User: The target is the HSR domain of mouse autoimmune regulator.

Target sequence: MAGGDGMLRRLLRLHRTEIAVAIDSAFPLLHALADHDVVPEDKFQETLRLKEKEGCPQAFHALLSWLLTRDSGAILDFWRILFKDYNLERYSRLHSILDGFPKDVD

Starting antibody Fv, numbered sequentially along each chain: VH: QVQLQQSGPRLVRPSQTLSLTCAISGDSINNLFYEWSWIRQSPSRGLEWLGRTYYRNSWKNYYAVSVKSRITVNPDTSRNQFTLQLNSVTPEDTALYYCARSRLIRFRYAIIDYWGQGTLVTVSS VL: QSALTQPASVSGSPGQSITISCTGTSSDVGKLSYVSWYQQHPDKAPKVLLYDVSKRPSGVSSRFSGSKSGNTASLTISGLQAEDQADYHCSSLTSSDLLVFGGGTKLTVL

The predicted pose of the binder on its target:
Amino acid sequence: MAGGDGMLRRLLRLHRTEIAVAIDSAFPLLHALADHDVVPEDKFQETLRLKEKEGCPQAFHALLSWLLTRDSGAILDFWRILFKDYNLERYSRLHSILDGFPKDVD
Amino acid sequence: QVQLQQSGPRLVRPSQTLSLTCAISGDSINNLFYEWSWIRQSPSRGLEWLGRTYYRNSWKNYYAVSVKSRITVNPDTSRNQFTLQLNSVTPEDTALYYCARSRLIRFRYAIIDYWGQGTLVTVSS
Amino acid sequence: QSALTQPASVSGSPGQSITISCTGTSSDVGKLSYVSWYQQHPDKAPKVLLYDVSKRPSGVSSRFSGSKSGNTASLTISGLQAEDQADYHCSSLTSSDLLVFGGGTKLTVL
């Protein structure tokens, strides 16, 4: 995966809105991101408040926009958590995003 | 080409610390997509994963429950290597020890795709 | 005891198909998340054959296939050849992302 950290951020920017629209509930994605220290407590609470005010897609679009300013390790952990089985089951539209990623077979 | 070269003593006395080093060539230990593990093998226990280290925004460690109280895996970016320390060894820690690289595939799957040459460590008086 | 149970040995004749099972024996590994299979010849390190139950890395023969049903994953080797004589290990992740191996299966080609 040469240039993989640049690709992580580019993919997030490319799919930001598509991901946000797929997330119709904060649980379990937001809570998992907090559990893994991807999202700090103040951002967790801000996202919950924005969800109540503007709706879940808008709140997650804002969260993902913030995440784009974080380091590449945080963005990699986001992708790993997003594609955990319980998130793929909860947010079935994420499958099309995962299927669009390059397959890496040796 | 990636190679994992192990070094360290082959005989350790009970109650002492087993220390092994894995030097990495052809790759960088802080590559975001790789995880670095220690695995051991014995006739009675088969393959046993001991722990891993990997880098994100800091070094992360995961350890097998069976050794969690005794194990430390330490990365060293300046030497491009990682070490195993296993404290308070007993003869039951006698095994063939491997270091290994795991590679992430599509953010979901980790496969072990490179192994060190193995170091047979005997714990006895 | 390993949380993944494999038969200690299996055998088959050249040209036959054989299946090696891997059963999750605890709630922690019973879902068989991210099951992988490794082949190990004598005095060699293991090498990956399959990951995520059935996916084959490049360079692995299509004679190796995998499946899962319930708490049991299976490795099938079709068209058995003498070079397939080796130890076979399954692995899975616990719910806490800890890696676990099965006890291993010695395949003998008769």

Expert: All structures and outcomes discussed here are predictions from a structural model, unverified by measurement.

User: What does heavy R56Y/N57D/R106F with light L32G do to the binder's affinity for the target?

Expert: It sharply lowers predicted affinity. Heavy R56 and R106 start out in salt bridges with target D77 and D99, respectively, while heavy N57 only grazes the target and light L32 has no stable contact. The mutant cannot be placed reliably. Removing positive charges and adding a negative one near target aspartates plausibly hurts, but no single mutation can be blamed.

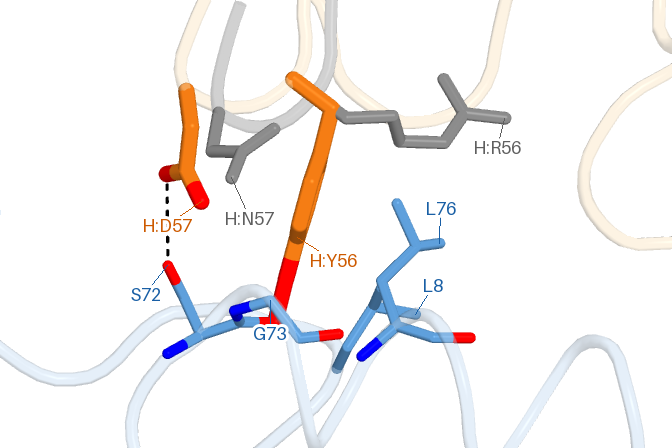
Heavy R56Y/N57D near target L8, S72, G73 and L76, with the old binder overlaid on the new pose, old side chains gray, new ones orange and target residues blue. The close-ups each come from a single predicted structure, whose polar contacts are dashed; some don't hold up in repeat predictions, and the text doesn't count them.

User: Is heavy D113H with light R56M likely to make the binder stickier?

Expert: No, likely less sticky. Heavy H113 removes a like-charge pairing with target D106 but hardly touches it, and light M56 gives up a glancing contact with target V105. Elsewhere, heavy R106 and R108 lose their hydrogen bonds to the backbone of target L98 and F83, which may outweigh any relief from repulsion.

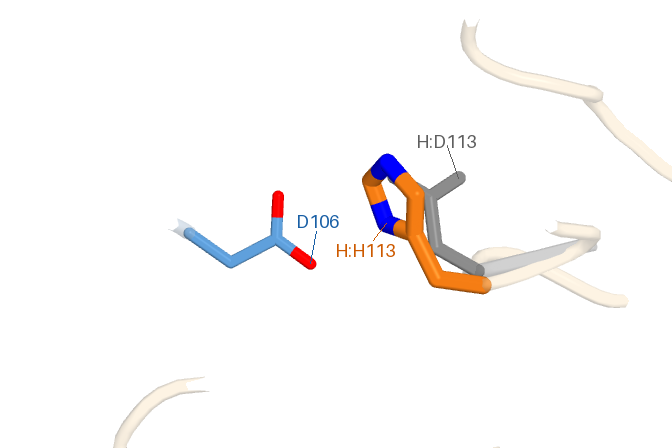
Heavy D113H beside target D106.

User: Does heavy Y34I improve binding, or is it a liability?

Expert: Neither; it is predicted to be about neutral, so the starting design remains the baseline. Neither tyrosine nor isoleucine makes lasting contact with the target here, and other residues trade contacts with no evident net benefit.

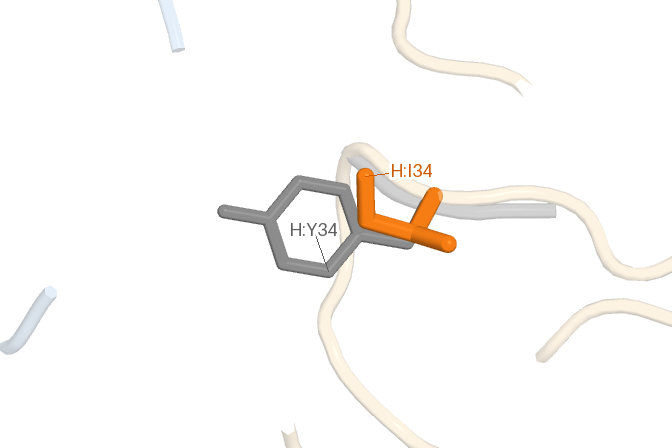
Heavy Y34I, with no target residue close enough to draw.

User: What does heavy R108Y with light Y51K do to affinity?

Expert: It greatly lowers predicted affinity. In the baseline, heavy R108 lies against target F83, L88 and L98, hydrogen-bonds to the F83 backbone and pairs with target D85. Light Y51 rests on target V105. Tyrosine cannot replace the salt bridge, and lysine lacks a flat packing face. Either loss could matter, and the mutant has no trustworthy pose to examine.

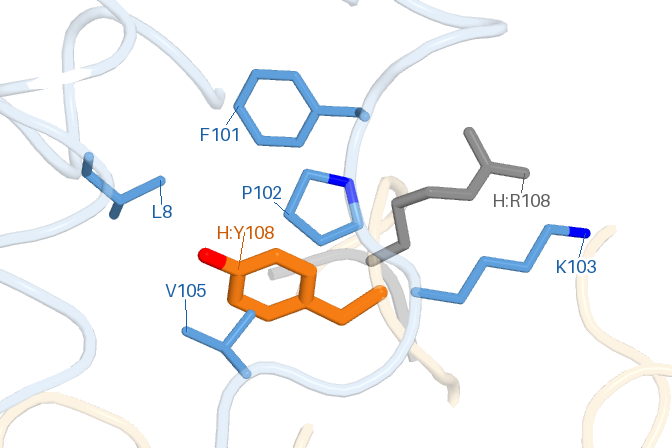
Heavy R108Y near target L8, F101, P102, K103 and V105, with the old binder overlaid on the new pose.

User: Is light S58W likely to make the binder stickier?

Expert: No, likely unchanged. Light S58 touches target D106 and shares a backbone hydrogen bond with it, whereas tryptophan keeps neither contact. Gains elsewhere may compensate, including a salt bridge from light K31 to target E89. The baseline keeps serine.

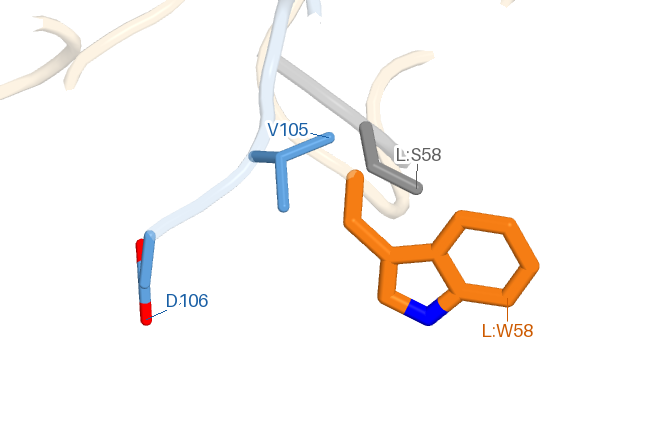
Light S58W near target V105 and D106.

User: Does heavy L32V improve binding, or is it a liability?

Expert: It is a predicted liability. Leucine reaches target S72, while the shorter, beta-branched valine sits against target L76 instead. Heavy I105 also loses contact with target D104. New contacts appear elsewhere, so the explanation is incomplete, but leucine's reach may suit this helix better.

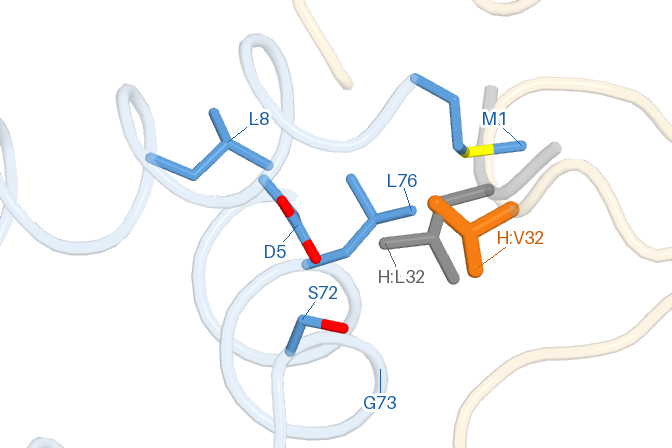
Heavy L32V among target M1, D5, L8, S72, G73 and L76.

User: How does heavy L32V/R56Y/N57D/R106N affect affinity?

Expert: Predicted affinity falls steeply, and no dependable pose emerges. Heavy L32V is already unfavorable alone. The other mutations remove the arginines paired with target D77 and D99 and put an aspartate where heavy N57 brushes target D71. Poorer charge matching is a reasonable inference, though the effects cannot be separated.

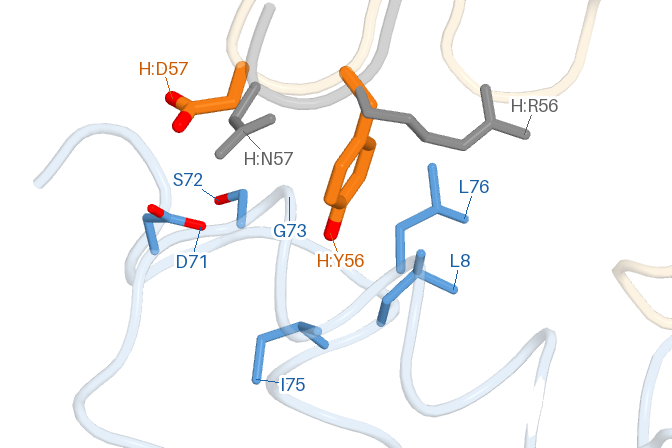
Heavy R56Y/N57D near target D71, S72, G73 and L76, with the old binder overlaid on the new pose.

User: Is light Y51N likely to make the binder stickier?

Expert: No, likely a little less sticky. This framework tyrosine leans on target V105, a contact the small, polar asparagine does not maintain. The binder shifts, separating heavy F33 from target L8 and breaking the salt bridge between heavy E35 and target R80, although heavy N57 gains a hydrogen bond to target D71. The ring may help set the binder's orientation.

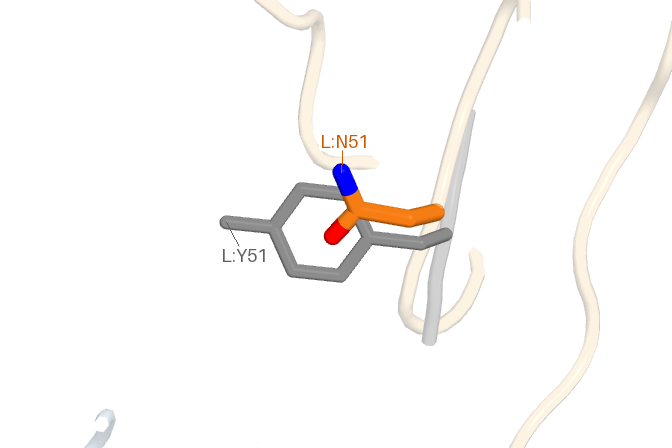
Light Y51N, with the old binder overlaid on the new pose and no target residue close enough to draw.

User: Does heavy F33M/N57K/F107D with light S58M help binding, or is it a liability?

Expert: It is predicted to be a severe liability. Heavy F107 normally nestles among target L8, L76, W79, R80, F83 and F101, with heavy F33 covering target G4, L8 and L76. Burying aspartate in that largely hydrophobic patch should be costly. Still, the mutant's placement is uncertain, and the other mutations may contribute.

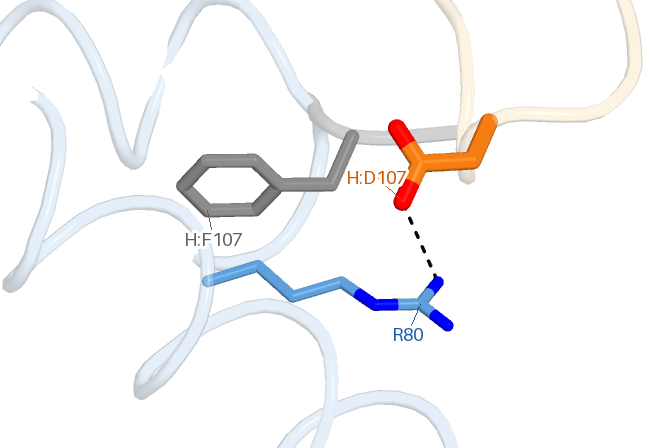
Heavy F107D near target R80, with the old binder overlaid on the new pose.

User: What does heavy N57S do to affinity?

Expert: It raises predicted affinity, and this design becomes the baseline. Asparagine only skims target D71 and G73, whereas serine hydrogen-bonds to D71. Heavy K60 also gains a salt bridge with target D77, although heavy I105 loses its packing against target D104. A compact hydroxyl donor seems to fit this acidic edge well.

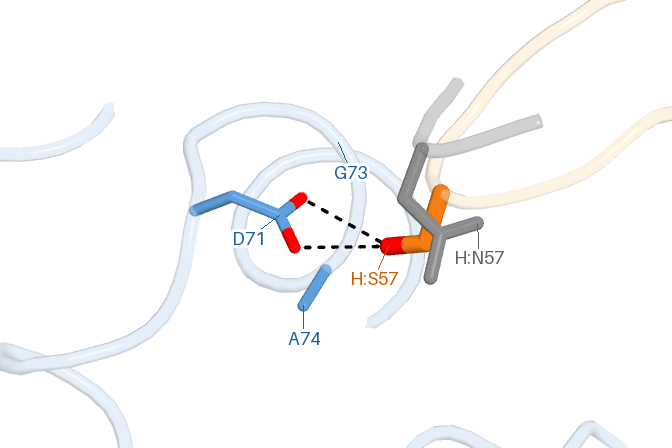
Heavy N57S beside target D71, G73 and A74.

User: On this baseline, is heavy L32V likely to make the binder stickier?

Expert: No, again likely less sticky. Valine exchanges leucine's contacts with target S72 and G73 for target L76. Heavy F33 loses its own contact with that residue, and heavy R106 loses its hydrogen bond to the target L98 backbone. The same result on both backgrounds strengthens the case for leucine.

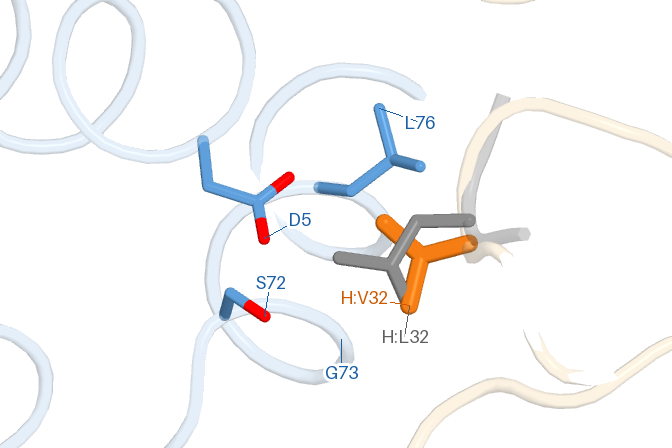
Heavy L32V near target D5, S72, G73 and L76.

User: Does heavy I105V improve binding, or is it a liability?

Expert: Neither; the modelled effect is about neutral, and the baseline stays. Isoleucine only brushes target K103 and D106, while valine settles against target V105. Neighboring residues gain contacts, but heavy R108 loses its hydrogen bond to the target F83 backbone, so the changes may cancel.

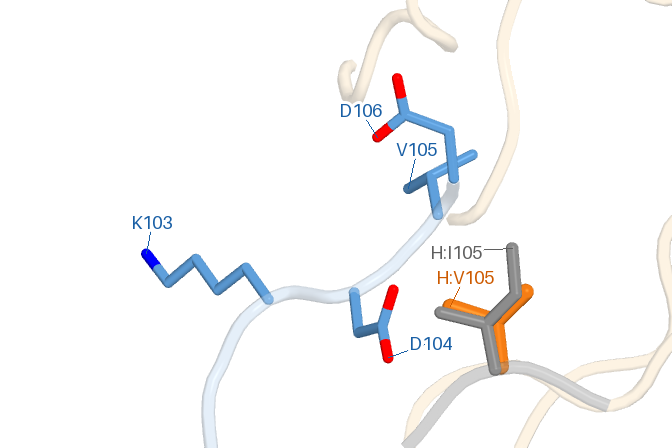
Heavy I105V near target K103, D104, V105 and D106.

User: What does heavy L32V/R56Y/I105F/R106G do to affinity?

Expert: It lowers predicted affinity drastically, leaving no reliable pose. Besides the unfavorable valine, the set removes heavy R56's charge beside target D77 and the heavy R106 side chain that bonds to the target L98 backbone. A bulky phenylalanine next to a flexible glycine could also reshape heavy CDR3, but individual effects are unresolved.

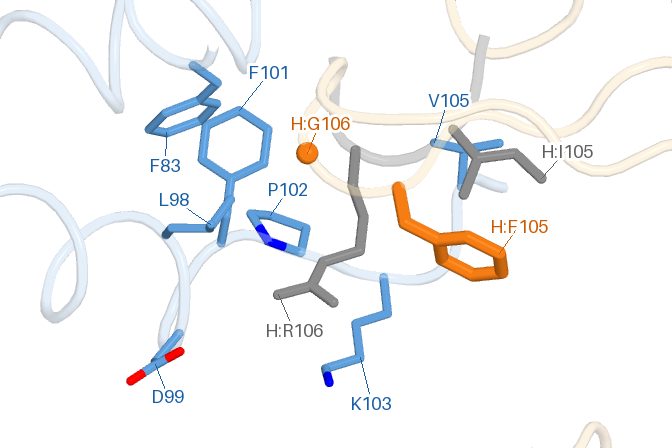
Heavy I105F/R106G near target F83, L98, D99, F101, P102, K103 and V105.

User: Is heavy I105V/A110S likely to make the binder stickier?

Expert: Yes, likely slightly stickier, and both mutations join the baseline. Heavy V105 now lies against target D104, replacing isoleucine's glancing contacts. Neither alanine nor serine at heavy 110 steadily touches the target. Since the valine alone is neutral, serine appears to tip the balance, though the contacts do not show how.

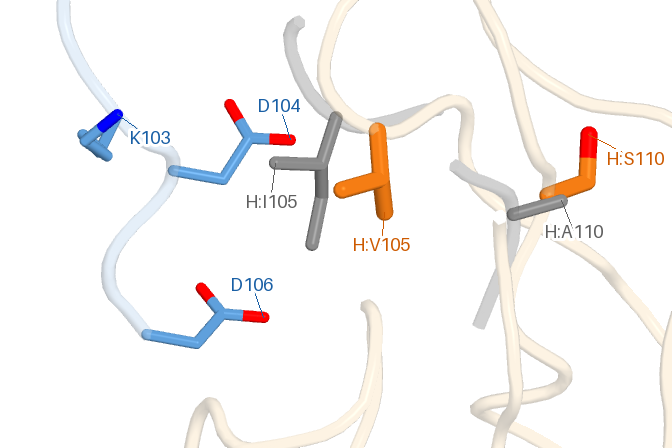
Heavy I105V/A110S near target K103, D104 and D106.

User: Does heavy E35Y/R106S/Y109E with light K55R improve binding, or is it a liability?

Expert: It is a predicted liability. Heavy Y35 gains a hydrogen bond to target R80, and light R55 adds a salt bridge with target D104. However, heavy S106 loses arginine's contact with target L98, heavy K60 parts from target D77, and heavy F107 leaves target L76. Those losses may dominate. Heavy 109 has no stable target contact either way, though an indirect effect is possible.

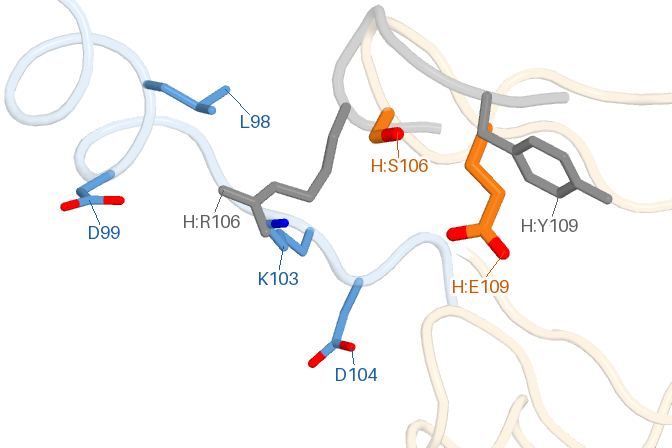
Heavy R106S/Y109E near target L98, D99, K103 and D104.

User: What does heavy R56N with light K55W do to affinity?

Expert: Nothing meaningful; predicted affinity holds steady, and neither mutation is kept. Heavy N56 replaces the salt bridge to target D77 with hydrogen bonds to that residue and the target G73 backbone. Light W55 extends lysine's contact with target K103 to P102 and D104. Heavy R56 thus seems replaceable by a polar residue, at least alongside this tryptophan.

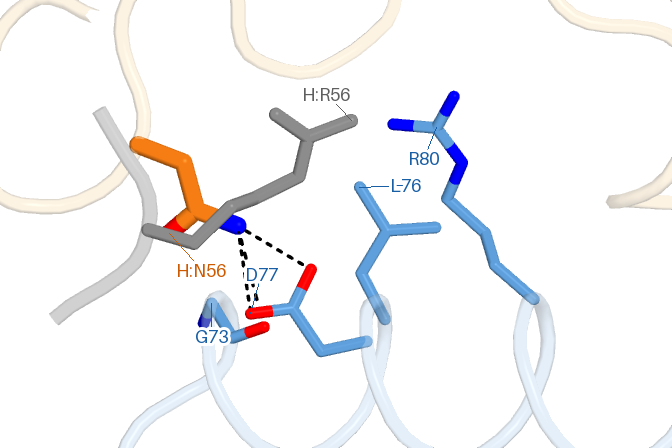
Heavy R56N near target G73, L76, D77 and R80.

User: Is heavy R56L/R103M likely to make the binder stickier?

Expert: No, likely far less sticky. Heavy R56 and R103 pair with target D77 and D106, respectively, and the mutant has no credible pose. Unlike asparagine in the previous round, neither new side chain can donate a hydrogen bond. Leaving those aspartates with fewer polar partners may explain the drop.

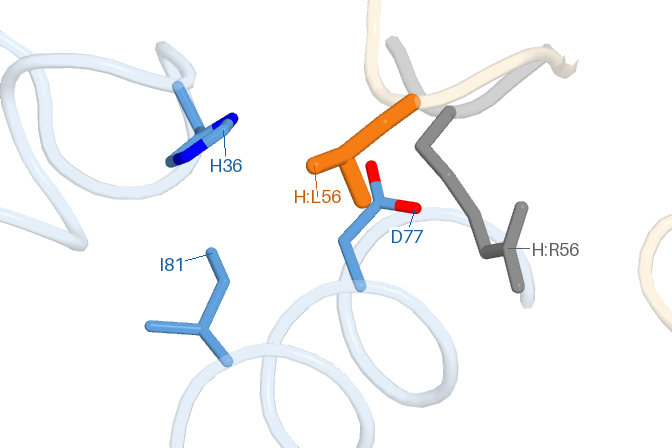
Heavy R56L near target H36, D77 and I81, with the old binder overlaid on the new pose.

User: Does heavy E35Y/Y55K with light K31R/K55R improve binding, or is it a liability?

Expert: It greatly improves predicted binding and becomes the baseline. Light R55 keeps lysine's contact with target K103, despite their like charges, and adds a salt bridge to target D104. Heavy Y35 just grazes target R80, heavy 55 has no stable contact before or after, and light K31R loses a salt bridge with target E89.

Elsewhere, heavy R106 gains a hydrogen bond to the target F101 backbone, heavy F107 meets target R80, and heavy V105 meets target V105. Better seating of heavy CDR3 may contribute, but no mutation earns the credit alone. Heavy E35Y and light K55R also appear in an earlier unfavorable set, so the accompanying mutations matter.

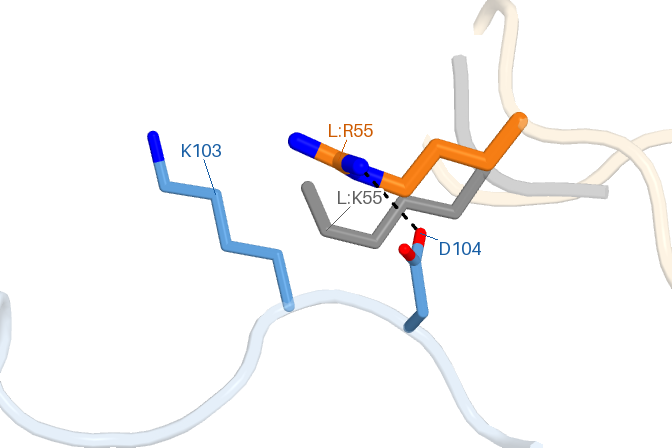
Light K55R beside target K103 and D104.

User: Which design is best overall?

Expert: The latest baseline, which is predicted to bind far better than the start and has a confidently modelled interface. It carries heavy E35Y/Y55K/N57S/I105V/A110S and light K31R/K55R.

Final sequence: VH: QVQLQQSGPRLVRPSQTLSLTCAISGDSINNLFYYWSWIRQSPSRGLEWLGRTYKRSSWKNYYAVSVKSRITVNPDTSRNQFTLQLNSVTPEDTALYYCARSRLVRFRYSIIDYWGQGTLVTVSS VL: QSALTQPASVSGSPGQSITISCTGTSSDVGRLSYVSWYQQHPDKAPKVLLYDVSRRPSGVSSRFSGSKSGNTASLTISGLQAEDQADYHCSSLTSSDLLVFGGGTKLTVL

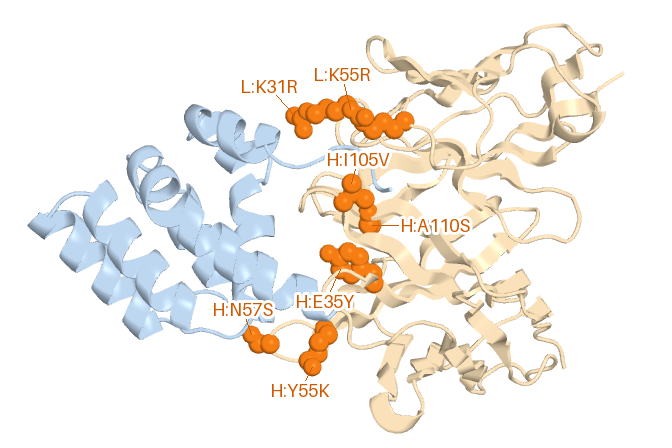
The whole final complex, with the target pale blue, the binder pale orange and side chains that differ from the start as orange spheres.

User: What does this target want from a binder?

Expert: The predictions favor an aromatic center surrounded by partners for the target's acids. Heavy F107 and F33 cover the hydrophobic patch around target L8 and L76, with heavy L32 reaching target S72 and G73. Heavy R106 and R108 supply long side chains that both pack and hydrogen-bond to the target backbone, and heavy R108 also pairs with target D85.

At the edges, they favor a small donor at heavy 57 for target D71, the clearest gain from a single mutation, and positive or hydrogen-bonding partners for target D77, as heavy R56 and K60 provide. The target's tail suits light Y51 and heavy V105 against its V105, with light R55 beside its D104.

They disfavor valine at heavy 32 and asparagine at light 51. They also disfavor combinations that put aspartate at heavy 57 or 107, replace heavy R106 or R108, or make heavy 56 and 103 both hydrophobic, although those warnings rest on mutations made together.